# Mutating a minibinder against a DUF177 protein

The target is a DUF177 domain-containing protein from Actinomyces.

Target sequence: MNDFVISLRDLPHQAGSVKEVELTVPAPADLGNAMIGAKPGSPVRMQATLTSMTDGVLVSGSAQVQIAGECGRCLDEISYEQDIDFSEMFFLPEVAAKLTEDSETEDADELLTISDEDSVDLEPVLRDALVLKLPFQPLCSDDCPGLCQECGQRLADLPADHHHEILDPRWSALRSLLEEE

Starting binder: QNKYEKEAEELIAEMEDLLKEDFEDDEQARQIYEYKEEQWRNAASSPKRLVYKLKAYLELFEILREEAEEKQ

Computed backbone of the complex, before any changes:
């Protein structure tokens, strides 16, 4: 069973009718990307208002998601709670079919629709909204120095005079050349 | 996709005018209007869905205006 599916059976079809829902469900395992996303199994809290419209249902609300990931430079763990706002129109199937005929393109399936069982699935709504909030390169801090290229340790954990000796005398000769003039 | 982006801008302008004229001090309308700012932060993924969201919000504002007039 999908925990994000909300029945519309107790929402009157008259335009302007409102249903409010609150849910707390475990985060899906693939909500995010390879570097950062929702912590699998953690609680996702959602508060949504469903409003009947002439051609379907307008869904709006907010969610709180626990984020876990790794810094893109030093690989340290990142965790925080992300607030998400969302709003999406779900169309009656017959309306969506008419709109799809007018489009005649591969992007005609971008429309969200009310299911044949008179319900809406909020998971795609949350997924789309969350992806836009996730950083392209997650960092533990804005100026993370990353890892030492020689030993692989986090530079933030090392003293400022951290270094490795040059054992090959040809490297010393090259450095002397760069310092002339 | 360009036609949907242009249509979205026209709908946003229409919604701004409606809010200024009919709902200036209405807290519920103000909360719905905050949607515009959220849209700009989130807008890249589907201009077509953005257009349909904005049309739904315009219908909602018309419903709310009609209900306010009936209370007179």
């Amino acid at each position: 069973m999908n925990d994000f599916v909300i029945s519309l059976r107790d929402l009157p079809h008259q335009a302007g009718s409102v249903k409010e829902v609150e849910l707390t469900v475990p985060a899906p395992a693939d909500l995010g990307n390879a570097m950062i996303g929702a912590k699998p199994g953690s609680p996702v809290r959602m508060q949504a208002t469903l409003t009947s419209m002439t051609d379907g249902v307008l869904v709006s609300g907010s969610a709180q998601v626990q984020i876990a990931g790794e810094c893109g430079r030093c690989l340290d763990e990142i965790s925080y709670e992300q607030d998400i706002d969302f709003s999406e129109m779900f169309f009656l199937p017959e309306v969506a079919a008419k709109l799809t005929e007018d489009s005649e393109t591969e992007d005609a399936d971008e429309l969200l629709t009310i299911s044949d069982e008179d319900s809406v699935d909020l998971e795609p709504v949350l997924r789309d909204a969350l992806v836009l909030k996730l950083p392209f390169q997650p960092l533990c801090s804005d100026d993370c120095p990353g890892l030492c290229q020689e030993c692989g340790q986090r530079l933030a954990d090392l003293p400022a005079d951290h270094h490795h000796e040059i054992l090959d005398p040809r490297w010393s000769a090259l450095r002397s050349l760069l310092e002339e003039e | 996709q360009n036609k949907y982006e242009k249509e979205a801008e026209e709908l946003i302008a229409e919604m701004e005018d409606l809010l200024k004229e009919d709902f200036e001090d209405d807290e519920q309308a103000r909360q719905i209007y905050e949607y515009k700012e959220e849209q700009w932060r989130n807008a890249a993924s589907s201009p077509k869905r953005l257009v349909y969201k904005l049309k739904a919000y315009l219908e909602l504002f018309e419903i709310l205006r009609e209900e306010a007039e009936e209370k007179q």

All structures and binding outcomes here are predicted, and none is measured.

## Mutant 1

With R to V at position 49 and Y to F at position 57, predicted recognition of the target is far poorer than for the starting binder, which remains the incumbent. Both sit on binder helix 3, where R49 forms salt bridges with target E88 and D128, and Y57 hydrogen-bonds to target S87. The mutant has no reliable pose, perhaps because it lacks the positive charge, the hydroxyl or both.

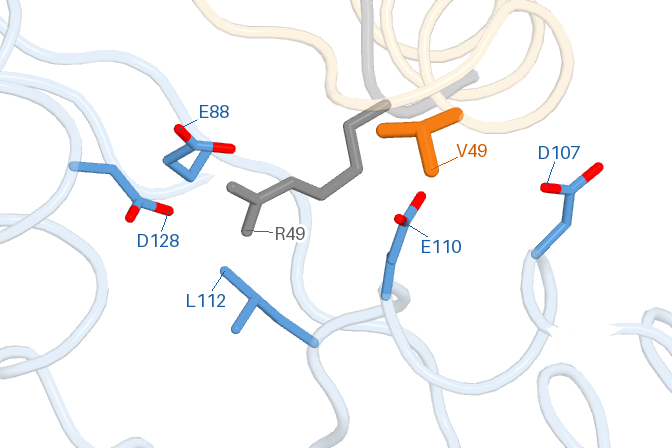
R to V at position 49, with the old side chain gray, the new one orange and target residues including E88, E110 and D128 blue. The close-ups each come from a single predicted structure, whose polar contacts are dashed; some don't hold up in repeat predictions, and the text doesn't count them.

## Mutant 2

Predicted affinity after Y to A at position 52 and A to V at position 56 stands about level with the incumbent's, and neither mutation is kept. On helix 3, A52 retains the tyrosine's contacts with target F91 and L99 but loses L111, while V56 trades target L58 for M53 and M89. The pose shifts and binder R49 loses its salt bridges, which new hydrogen bonds to the target backbone may offset.

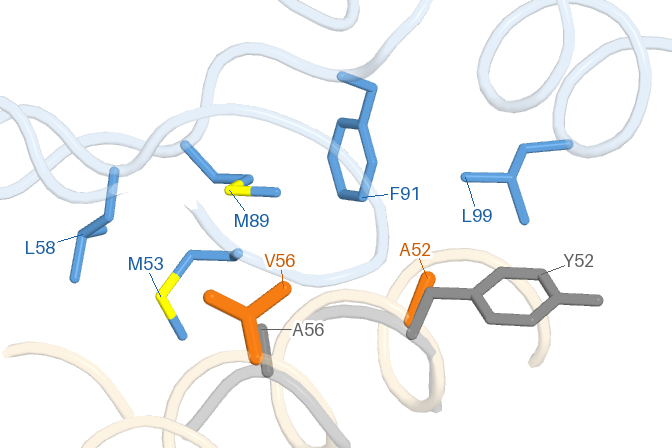
Y to A at position 52 and A to V at position 56 near target M53, M89 and F91, with the old binder overlaid on the new pose.

## Mutant 3

If you change S to G at position 46 and Y to R at position 57, predicted binding goes down. Binder loop residue S46 hydrogen-bonds to target E110, and binder Y57 rests against target L58 and S87. The mutant cannot be placed with confidence. Glycine lacks serine's hydroxyl, and charged arginine may be a poor neighbor for leucine.

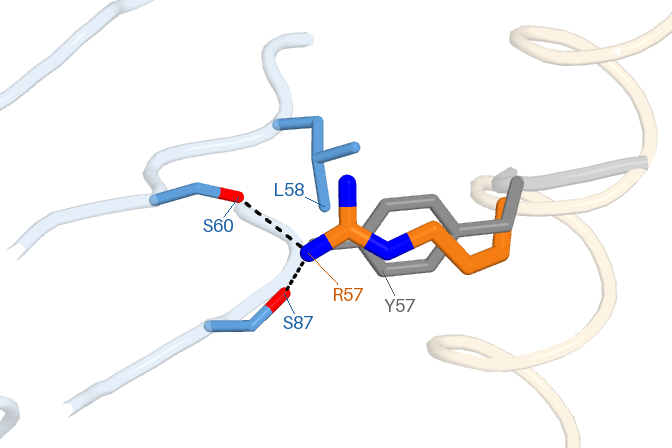
Y to R at position 57 beside target L58, S60 and S87.

## Mutant 4

The computed verdict on N to Y at position 42 and E to I at position 59 is reduced binding. On helix 2, N42 grazes target L132, whereas Y42 finds no steady partner. On helix 3, E59 hydrogen-bonds to the side chain and backbone of target T54, which isoleucine's side chain cannot do. In a shifted pose, I59 instead meets target F91 and L99, and binder Y52 loses both.

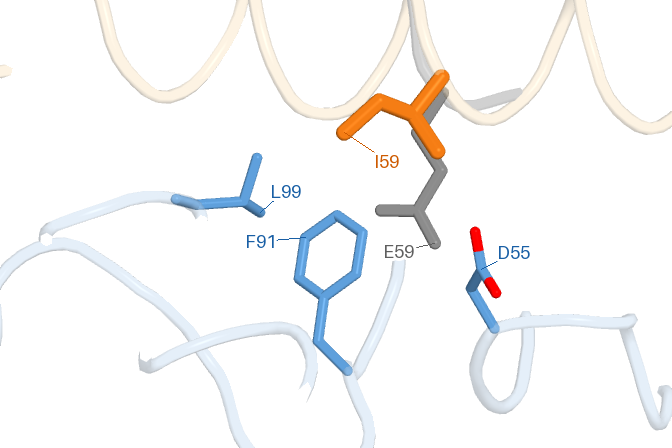
E to I at position 59 near target F91 and L99, with the old binder overlaid on the new pose.

## Mutant 5

With A to F at position 56 and E to M at position 59, modelled affinity seems far lower than the incumbent's. No dependable pose emerges. Phenylalanine may be too bulky where A56 meets target L58, and methionine cannot reproduce glutamate's hydrogen bonds to target T54.

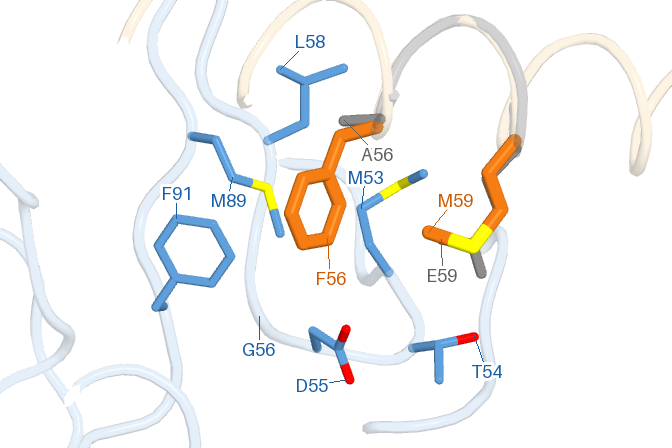
A to F at position 56 and E to M at position 59, overlaid on the earlier pose near target M53, T54 and L58.

## Mutant 6

Changing Y to F at position 57 and L to F at position 60, within helix 3, is predicted to disfavor binding. The first mutation removes the hydroxyl that bonds to target S87. The second puts a large ring where leucine only brushes target T51 and M53. The pose is uncertain, and either could be responsible.

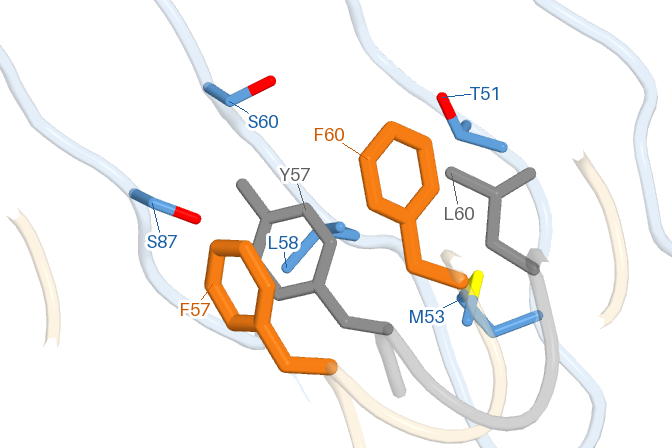
Y to F at position 57 and L to F at position 60 near target T51, M53, L58 and S87.

## Mutant 7

In the mutant with Y to S at position 52 and L to M at position 60, predicted recognition is poorer. Y52 lies against target F91, L99 and L111, but serine reaches only F91. M60 remains marginal, skimming target M53, so reduced coverage of the hydrophobic patch by position 52 is the likelier cause.

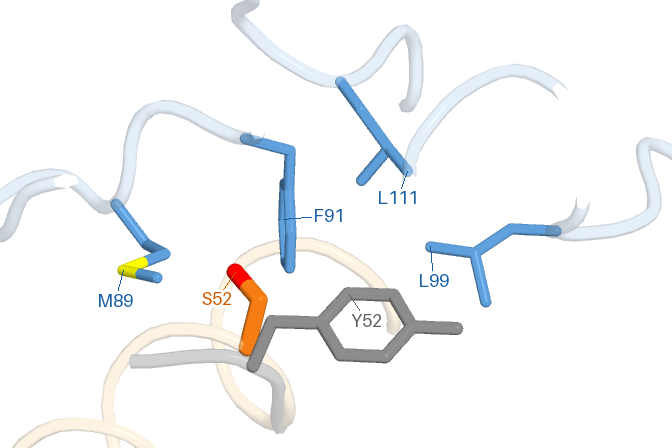
Y to S at position 52 beside target F91, L99 and L111.

## Mutant 8

Computed affinity after Q to S at position 1 and I to D at position 63 stands far below the incumbent's. Binder Q1 has no stable contact, while I63 on helix 3 covers target A15 and G16. The mutant has no trustworthy pose, plausibly because burying a carboxylate against these small, uncharged residues is costly.

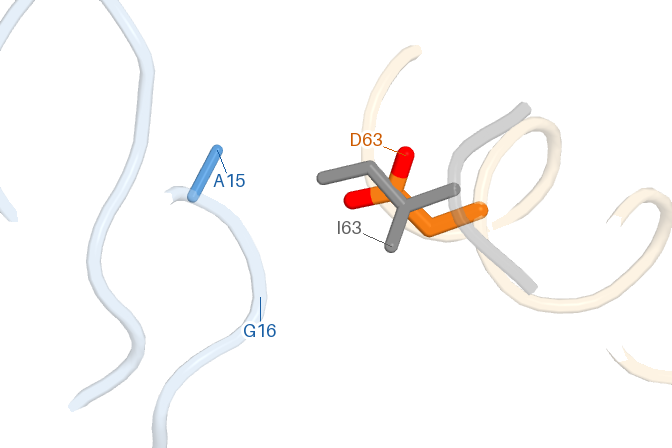
I to D at position 63 beside target A15 and G16.

## Mutant 9

If you change S to E at position 46 and E to A at position 59, expected binding goes down sharply. The binder's placement becomes unclear. Glutamate may repel target E110, the former hydrogen-bond partner of binder S46, and alanine offers no polar side chain to target T54.

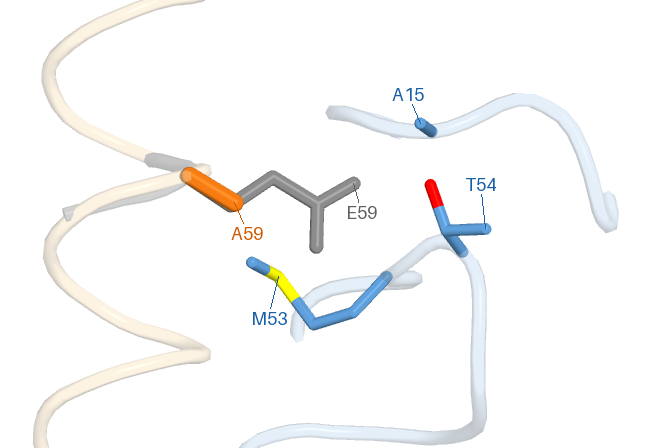
E to A at position 59, overlaid on the earlier pose near target M53 and T54.

## Mutant 10

The predicted verdict on R to V at position 41 and E to D at position 59 is reduced binding. R41 on helix 2 has no lasting target contact, and the mutant's pose is unresolved. Aspartate keeps the charge of E59 but is shorter, suggesting that reach toward target T54 matters, though an effect of valine cannot be excluded.

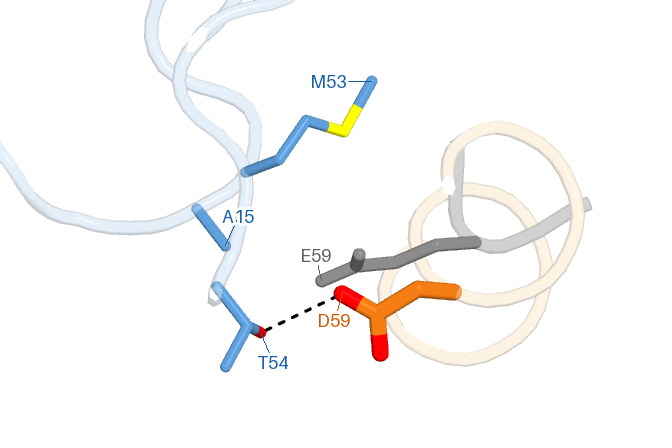
E to D at position 59 beside target A15, M53 and T54.

## Mutant 11

With R to M at position 49 and A to M at position 56, computed affinity appears far lower than the incumbent's. There is no convincing pose. M49 is long like arginine but cannot form salt bridges with target E88 and D128, and M56 may crowd target L58.

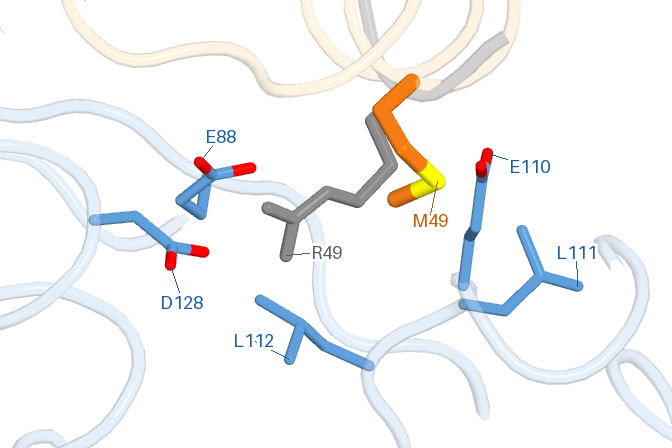
R to M at position 49, overlaid on the earlier pose near target E88, E110 and D128.

## Mutant 12

Changing D to R at position 17 and K to A at position 53 is predicted to favor binding strongly, and this mutant becomes the incumbent. Position 17 on helix 1 has no steady target contact before or after. On helix 3, A53 still touches target S87 but gives up lysine's hydrogen bond to the S87 backbone and its packing against E88.

Binder A43 now makes a backbone-to-backbone hydrogen bond with target S87, and binder S45 bonds to target E88. Trimming the lysine may let them approach, although neither mutation is tested alone.

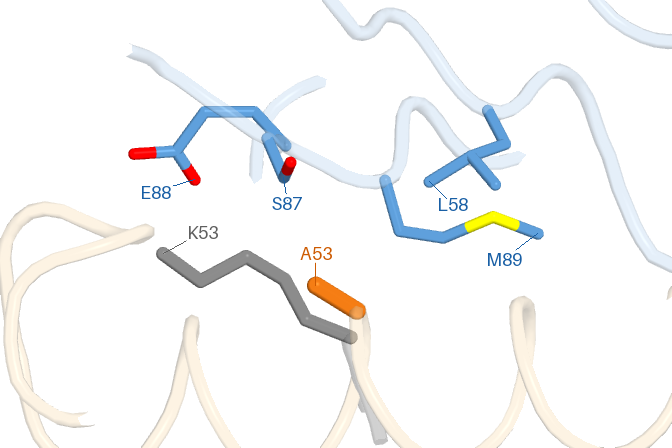
K to A at position 53 beside target S87, E88 and M89.

## Mutant 13

With S to I at position 45 and K to F at position 48, predicted recognition is better than the incumbent's, and both mutations are carried forward. On helix 3, K48 pairs with target D107, whereas F48 nestles against target L99, S103, A108 and L111. Loop residue I45 loses serine's hydrogen bonds to target E88 and has no regular partner.

The pose shifts: binder A43 loses its backbone bond, binder K3 gains a salt bridge with target E104, and binder Q31 and I32 reach target D85 and S60, respectively. These gains and the aromatic packing probably outweigh the losses.

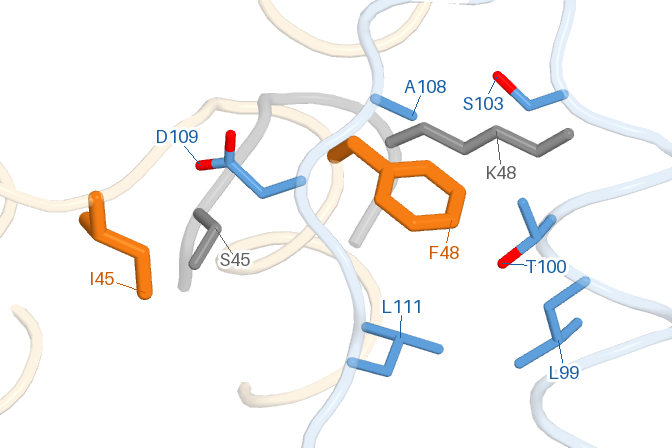
K to F at position 48 and S to I at position 45, with target L99, A108 and L111 and the old binder overlaid on the new pose.

## Mutant 14

Modelled affinity after Q to S at position 31 and E to A at position 67 stands roughly level with that of the incumbent, which is retained. On helix 2, S31 only grazes target D85, suggesting that glutamine's closer packing there adds little. Position 67 on helix 3 engages the target steadily in neither form.

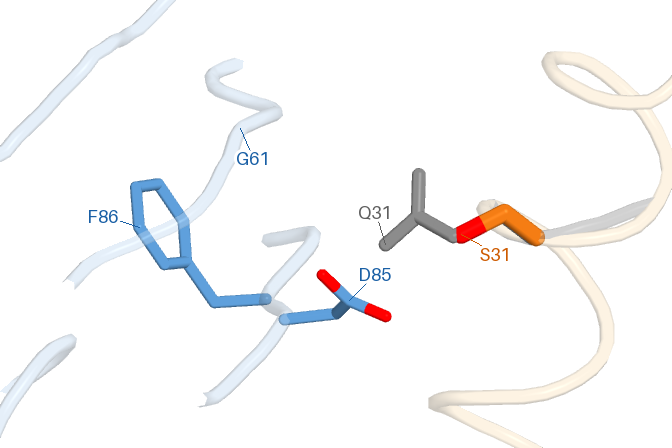
Q to S at position 31 beside target G61, D85 and F86.

## Mutant 15

If you change R to N at position 49 and E to H at position 59, predicted binding drops steeply. In the incumbent, R49 pairs with target E88 and E59 bonds to target T54. The mutant yields no credible pose. Asparagine lacks arginine's charge and length, and histidine probably cannot match the carboxylate's geometry.

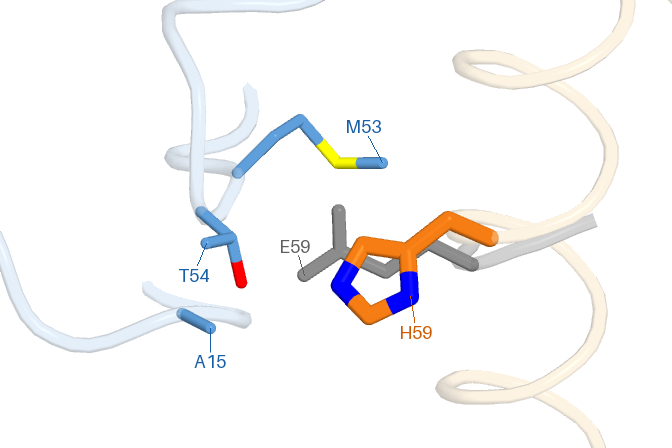
E to H at position 59, overlaid on the earlier pose near target M53 and T54.

## Mutant 16

The computed verdict on D to N at position 26 and K to R at position 55 is essentially unchanged binding, so the incumbent stays. These conservative mutations, in a loop and on helix 3, involve no persistent target contact before or after.

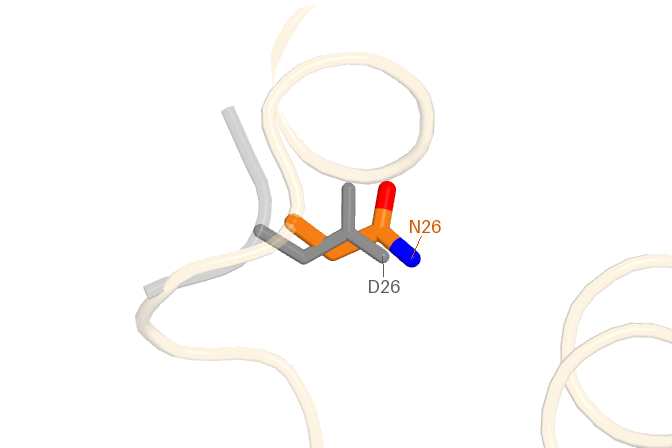
D to N at position 26, with no target residue close enough to draw.

## What the target wants

Mutant 13 is the best design, with far better predicted binding than the start. It carries R17, I45, F48 and A53.

Final binder: QNKYEKEAEELIAEMERLLKEDFEDDEQARQIYEYKEEQWRNAAISPFRLVYALKAYLELFEILREEAEEKQ

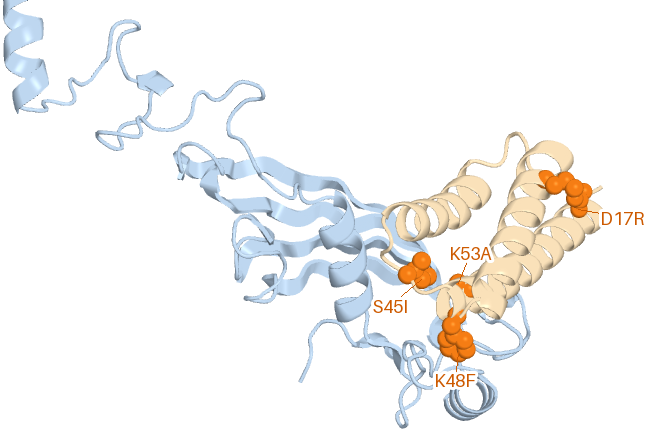
The final complex, with the target pale blue, the binder pale orange and side chains that differ from the start as orange spheres.

The predictions favor an interface built on binder helix 3, with polar anchors: positive R49 for target E88, the Y57 hydroxyl for target S87, and full-length E59 for target T54. They also favor nonpolar packing, with aromatic F48 and Y52 over target F91, L99 and L111, and I63 over target A15 and G16. Small side chains appear to suit binder positions 53 and 56. Helix 2 adds support, as Y35 packs against target F86 and L132, and K36 and E38 pair with target E88 and K133, respectively.

The predictions argue against replacing the polar anchors, or placing a large residue at binder position 56, serine at 52 or an acid at 63. Because the mutations come in pairs, each single-position preference remains an inference.